The target is an ArsR family transcriptional regulator from Pseudomonas.

Target sequence: MKRNNLLAKEILEMVSTEDNSGGGLYRSEIFGIFTERYAHQGAGLEPAVSYHLHLLETAGFVKVTRTDHDEDNFEMTWAGHDFIEAN

Starting minibinder: GPLAADERIEKVFVALVSVAKDGKTFELFVVAVIRDKDGNVRKVPSYVDVPTADLEKDTVRLRLADGVPVTLPAAVLRQAYDQNTTVAYRVQ

Predicted complex (target, then binder):
């Protein structure tokens, strides 16, 4: 799957702006917000969103926490903010 | 813990995890986003087993972690079940 910088940026911006509690977003929250934004097309984006969440983790732009519920949580990092601001 | 008097469920995210082999139950991952009168937000993530028959109802009441109650239109569950997608529901 090919890296899409616009999608990566949208995900990072979502993690920043939608995290009202400060504890990050669950994968289901991220997918649910994409479904709200893009209706049926949002569900079709889930494989691409998952791929980009992995890329963002390996780049150090999000911190990933596995939970007892086998549902990943994604927190913004300082470097993730730098990426948004530079791009 | 259960909802305090000054807390309300603002939105709920629902994702289908699995359907039991006999088709009589299915498992959801549910995140309830709860806001209090001061604007503070907390989240209750839960795995919930649901009878498949509940999809035929008008509304479904779920018990989340720590006993937090969530009432949803069954249509929300049907969408997650039928489309195998995550559904965001904004509580009016």
């Amino acid at each position: 799957m090919k890296r899409n910088n616009l999608l990566a940026k949208e995900i990072l911006e979502m993690v920043s702006t939608e995290d009202n509690s400060g504890g990050g977003l669950y994968r289901s929250e991220i997918f649910g917000i994409f479904t709200e934004r893009y209706a049926h097309q949002g569900a079709g984006l889930e494989p691409a969103v998952s791929y980009h969440l992995h890329l963002l983790e390996t780049a150090g732009f999000v911190k990933v926490t596995r939970t007892d519920h086998d549902e990943d949580n994604f927190e913004m990092t300082w470097a993730g903010h730098d990426f948004i601001e530079a791009n | 813990g259960p909802l305090a008097a000054d807390e309300r469920i603002e939105k709920v995210f629902v994702a289908l995890v699995s359907v039991a082999k006999d088709g009589k139950t299915f498992e959801l991952f549910v995140v309830a986003v709860i806001r209090d009168k001061d604007g503070n937000v907390r989240k209750v993530p839960s795995y919930v087993d649901v009878p498949t028959a509940d999809l035929e109802k008008d509304t479904v009441r779920l018990r989340l972690a720590d006993g937090v109650p969530v009432t949803l239109p069954a249509a929300v569950l049907r969408q997650a079940y039928d489309q195998n997608t995550t559904v965001a529901y904004r509580v009016q």

Every structure here, and every verdict on whether a change helps, hurts or preserves binding, is computed rather than measured.

The first step makes two substitutions in the binder's first strand, F13I/A15Q, and the result is a large predicted loss. In the starting design, which serves as the reference, F13 rests against the target's E29, G32 and I33, while A15 only grazes its S28. The variant has no reliably modelled complex. Losing the flat ring may spoil the fit, or glutamine may crowd the site, but the effects cannot be separated.

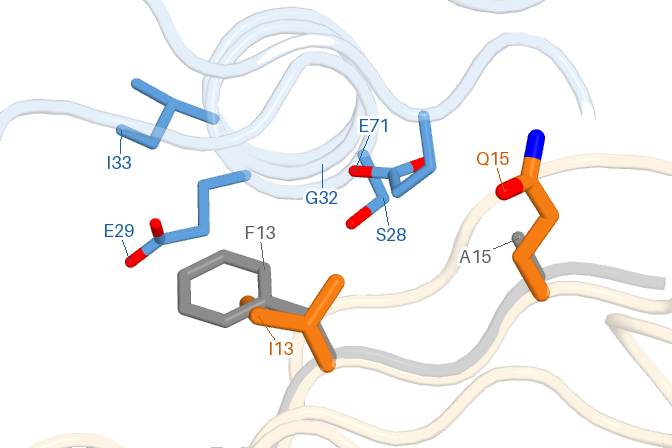
F13I/A15Q, with old side chains in gray, new ones in orange, and target residues including S28, E29, G32 and I33 in blue. Throughout, dashed lines are the polar contacts of just the one model drawn; a bond that most other predictions lack is treated as absent in the text.

F13Y/A88V leaves predicted affinity about the same, so the reference stays. Tyrosine meets the same target residues as phenylalanine, suggesting that the site accepts a similar ring with an added hydroxyl. On the binder's sixth strand, V88 keeps alanine's contact with target G32 but gives up the one with E36.

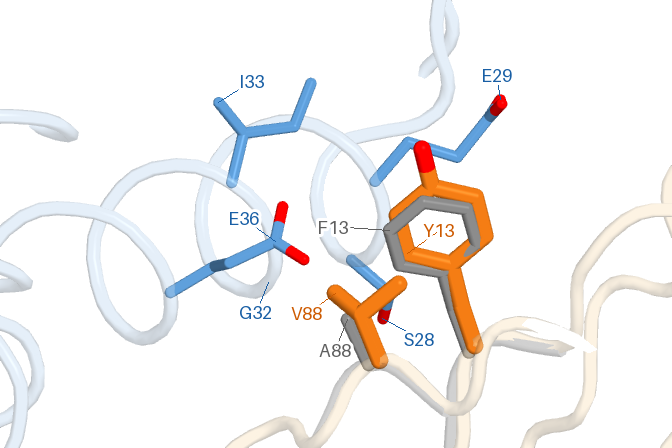
F13Y/A88V beside target E29, G32, I33 and E36.

With F13R alone, the design ranks far lower and cannot be placed on the target with confidence. Arginine might seem a natural partner for the target's E29, but the result suggests that covering this stretch of helix with a ring matters more than matching its charge.

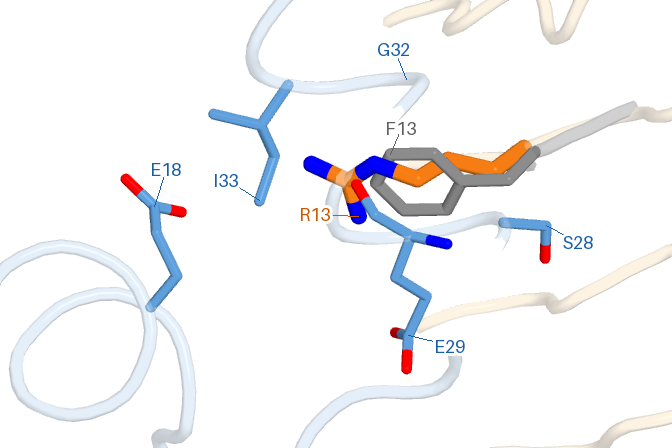
F13R with target E18, E29, G32 and I33.

V17I/V41H comes out ahead in the prediction and becomes the reference. On the first strand, V17 has no consistent partner, whereas the larger isoleucine reaches target H69. On the third, histidine keeps valine's contact with target N20 and adds S21. The binder's nearby K43 also gains a salt bridge to target D19. Fuller contact with these loops probably helps, though neither substitution can take the credit alone.

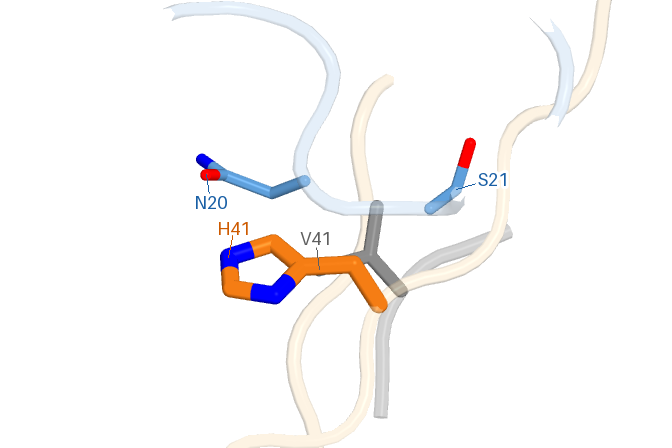
V41H next to target N20 and S21.

Next, K11Y is expected to reduce affinity. The lysine, on the first strand, forms a salt bridge with target E36, which the uncharged tyrosine hardly reaches. The binder's R90 loses its own bridge to E36 as well. This acidic spot appears to want a positive partner, and the reference keeps K11.

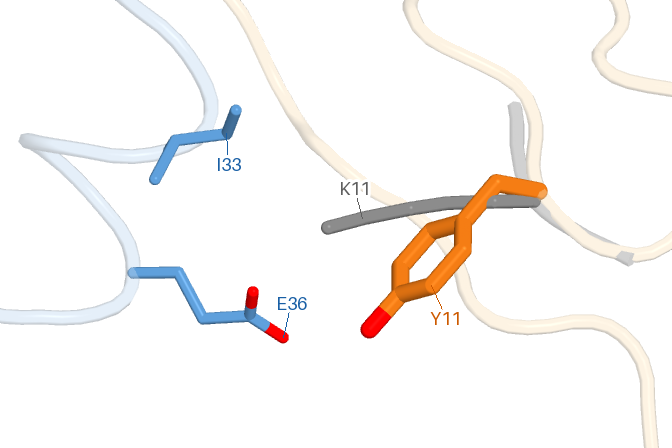
K11Y near target I33 and E36.

Predicted affinity is lower with F13N. Asparagine still touches target E29, but the contacts with G32 and I33 disappear. Glycine leaves a flat patch on a helix and isoleucine offers a nonpolar surface beside it, and a short polar side chain is probably a poor cover for either. A new contact between binder I17 and target E71 does not make up the difference.

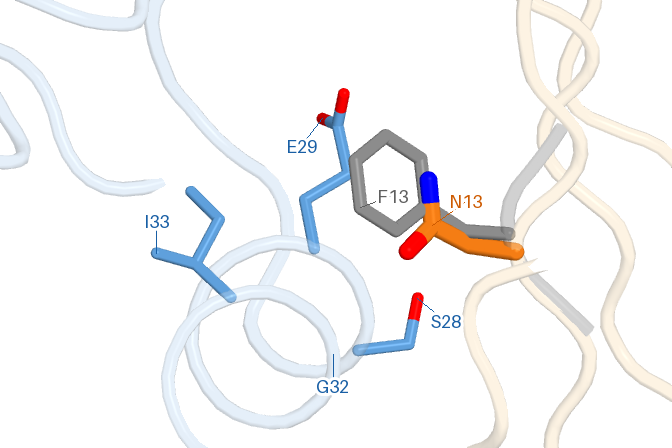
F13N alongside target S28, E29, G32 and I33.

Q79E/T86E brings a large predicted loss, with no dependable model of the complex. In the reference, Q79 on the binder's second helix only brushes target T35. The loop residue T86 is more involved, lying against target S28, F31 and G32 while its backbone hydrogen bonds to T35. Two extra negative charges may be unwelcome on an acidic surface, and glutamate may also be too long for position 86.

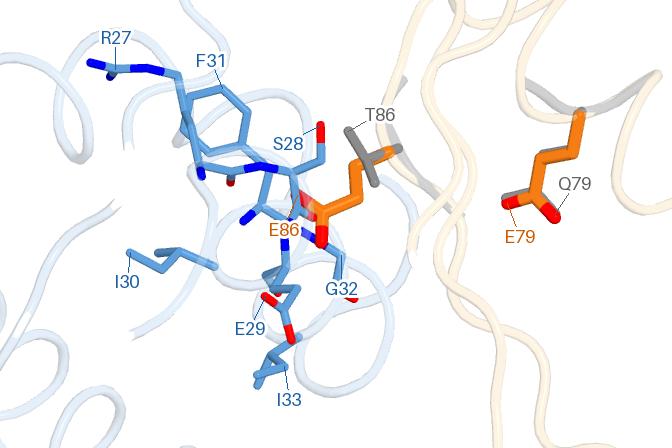
Q79E/T86E laid onto the reference pose, with target residues R27 through I33.

The pair I17R/T86L ranks far lower, and the prediction settles on no convincing binding arrangement. Arginine puts a long, charged side chain where isoleucine meets target H69, and leucine adds bulk where threonine meets S28, F31 and G32. Crowding at binder position 86 would explain both this step and the previous one, but each includes a second substitution that could be responsible.

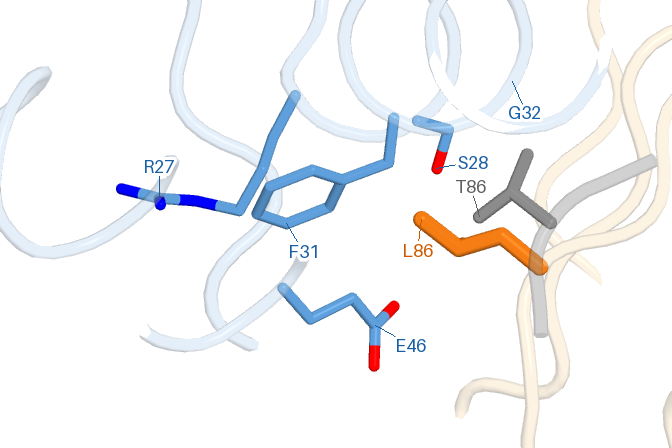
T86L among target R27, S28, F31, G32 and E46.

I17L makes no appreciable difference to the ranking, and the reference retains isoleucine. Leucine is the same size but branches farther from the backbone, and it has no stable contact with target H69 or any other target residue. That contact therefore seems to contribute little on its own.

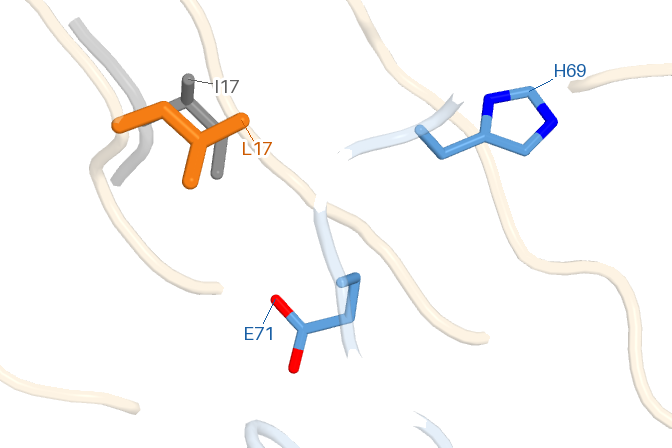
I17L with target H69 and E71.

Combined as I17L/K43A, two substitutions put the design far behind in the prediction, without a trustworthy pose. Since I17L alone is neutral, K43A is the likely cause. From the third strand, K43 forms salt bridges with target D19 and E29, lies against S21 and E29, and hydrogen bonds to the backbone of G24. Alanine has neither the reach nor the charged tip to maintain this network.

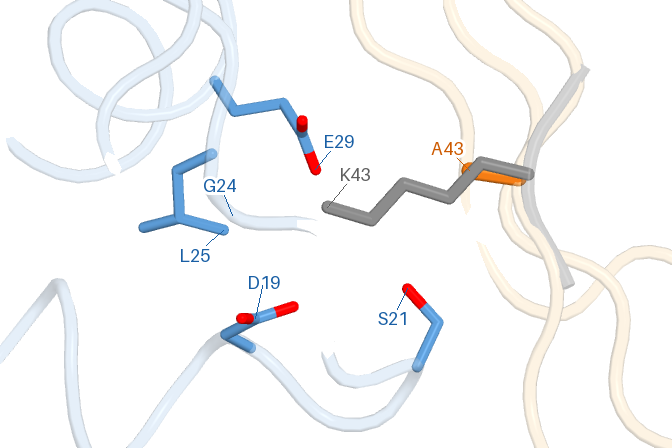
K43A superimposed on the reference pose, with target D19, S21, G24, L25 and E29.

K11R gives a predicted gain and is carried into the reference. Lysine pairs with target E36 alone, while arginine bridges to both E36 and E18. Its broad guanidinium group offers hydrogen bond donors in several directions, which plausibly suits a position within reach of two glutamates. This agrees with K11Y, where removing the charge costs the bridge.

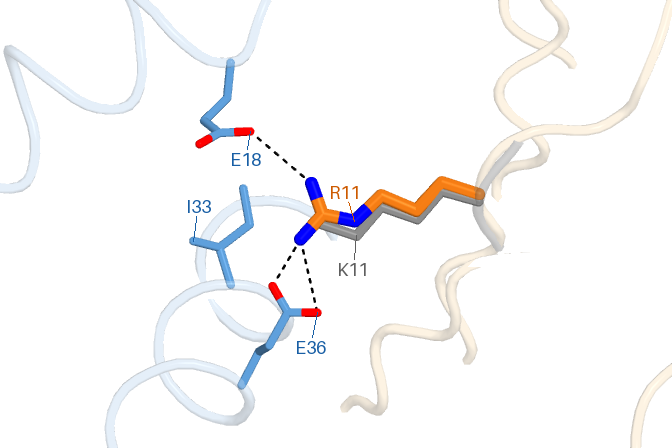
K11R with target E18, I33 and E36.

T86A ranks higher, and this variant becomes the reference. Alanine stays against target S28 and F31 but no longer touches G32, and the binder's F13 loses its G32 contact too. The contacts alone do not explain the gain. A smaller residue may let the loop sit more comfortably, which would fit the large predicted losses of the variants carrying glutamate or leucine here.

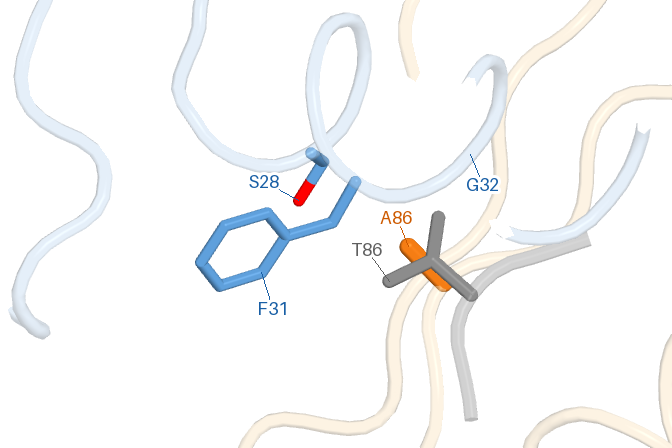
T86A beside target S28, F31 and G32.

The F13H variant comes out behind in the prediction. Histidine meets target E29 and I33 just as phenylalanine does, but the surroundings shift. Binder R11 trades its bridge to target E36 for one to E29, binder R90 comes to rest on E36, and binder F29 loses target S28. The smaller, more polar ring may cover the helix less well and unsettle its neighbours.

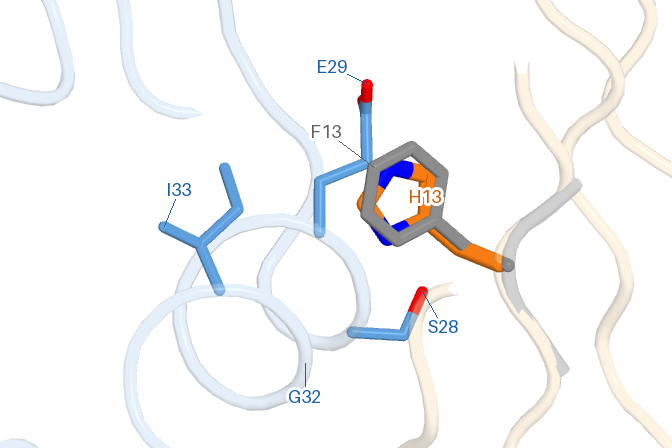
F13H near target S28, E29, G32 and I33.

A15M lowers predicted affinity. Alanine, on the first strand, scarcely reaches target S28 and E71, and methionine makes real contact with both. However, binder I17 loses target H69, and binder Y47 loses a hydrogen bond to the backbone of target D68. The longer side chain may act as a wedge, filling one space while pushing the adjacent target loop away.

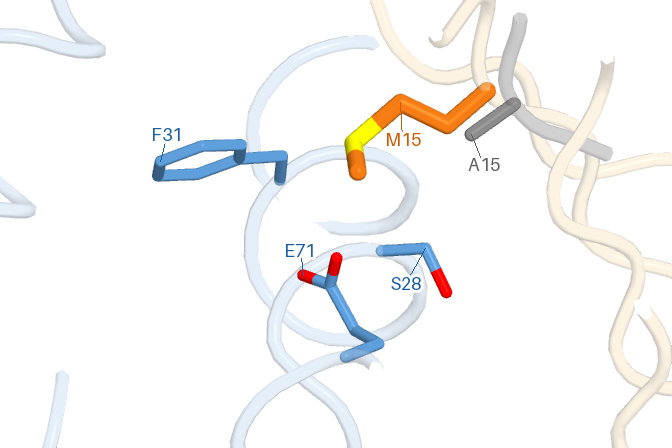
A15M with target S28, F31 and E71.

K43R ranks about level with the reference, which keeps its lysine. Arginine preserves the packing and salt bridge with target E29. It gives up the D19 bridge and the G24 hydrogen bond, instead hydrogen bonding to target N20, S21 and the backbone of E18. One polar network seems to be worth about as much as the other.

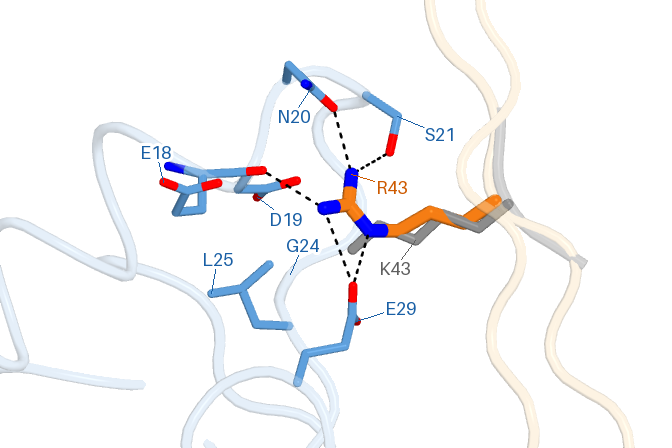
K43R among target E18, D19, N20, S21, G24 and E29.

F29L is expected to reduce affinity sharply. From the binder's second strand, phenylalanine spans target Y26, S28 and E71, whereas leucine reaches only E71. Binder K43 also loses its bridge to target D19 and its contact with S21. Being hydrophobic is apparently not enough here: the broad ring against Y26 may help seat the neighbouring strand too.

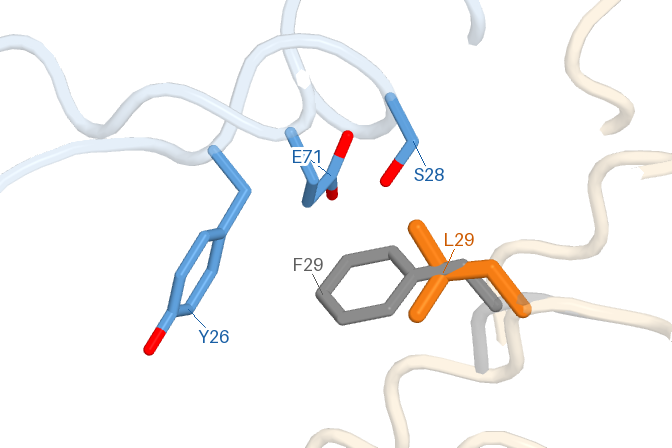
F29L next to target Y26, S28 and E71.

With T85Y, predicted affinity is essentially unchanged, and the substitution is not kept. Threonine, in a binder loop, hydrogen bonds to target E46, while tyrosine instead leans on T35 and A43. Binder Y47 and A88 also pick up packing against target D68 and E36, respectively. The added contact may simply offset the lost hydrogen bond.

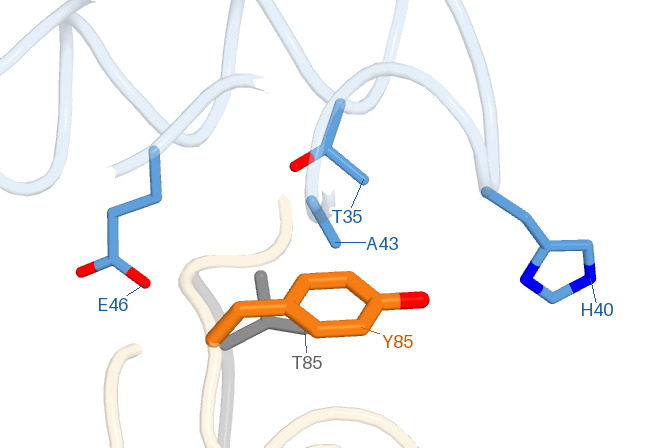
T85Y with target T35, H40, A43 and E46.

The best design overall carries K11R/V17I/V41H/T86A. It ranks far above the start, and its interface is predicted with confidence.

Final sequence: GPLAADERIERVFVALISVAKDGKTFELFVVAVIRDKDGNHRKVPSYVDVPTADLEKDTVRLRLADGVPVTLPAAVLRQAYDQNTAVAYRVQ

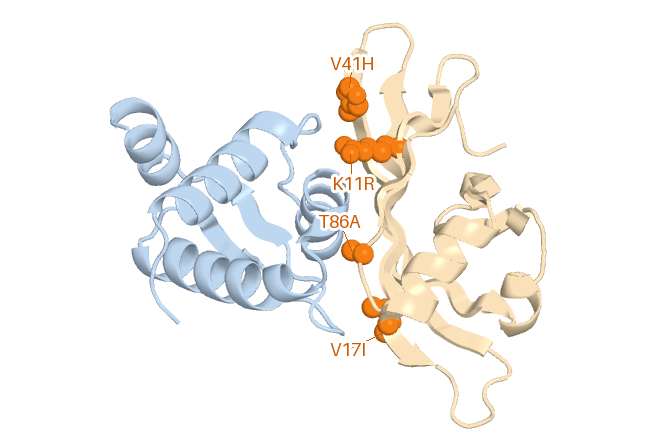
The whole final complex, with the target in pale blue, the binder in pale orange and the K11R/V17I/V41H/T86A side chains as orange spheres.

Against this target, the predictions favor a binder with two aromatic anchors. F29 covers the target's Y26, S28 and E71, and leucine is a poor replacement. F13 lies on the helix at target E29 and I33, where tyrosine appears tolerated but histidine, asparagine and especially arginine rank lower. Binder V31 and P45 also meet target Y26, and binder Y47 meets D68 and H69, though these three are never varied.

The predictions also favor long, positive side chains facing the target's acidic residues. Binder position 11 does best with arginine, which reaches target E18 and E36, and position 43 takes lysine or arginine to pair with target E29. Against the target's loops, binder I17 and H41 help as a pair, with leucine serving about equally at 17. Position 85 accepts threonine or tyrosine.

At binder positions 15 and 86, the predicted preference is for small side chains, with alanine the best tried at each. The changes to avoid are adding bulk at those two sites, giving up either six-membered ring, and removing the positive charge at 11 or 43.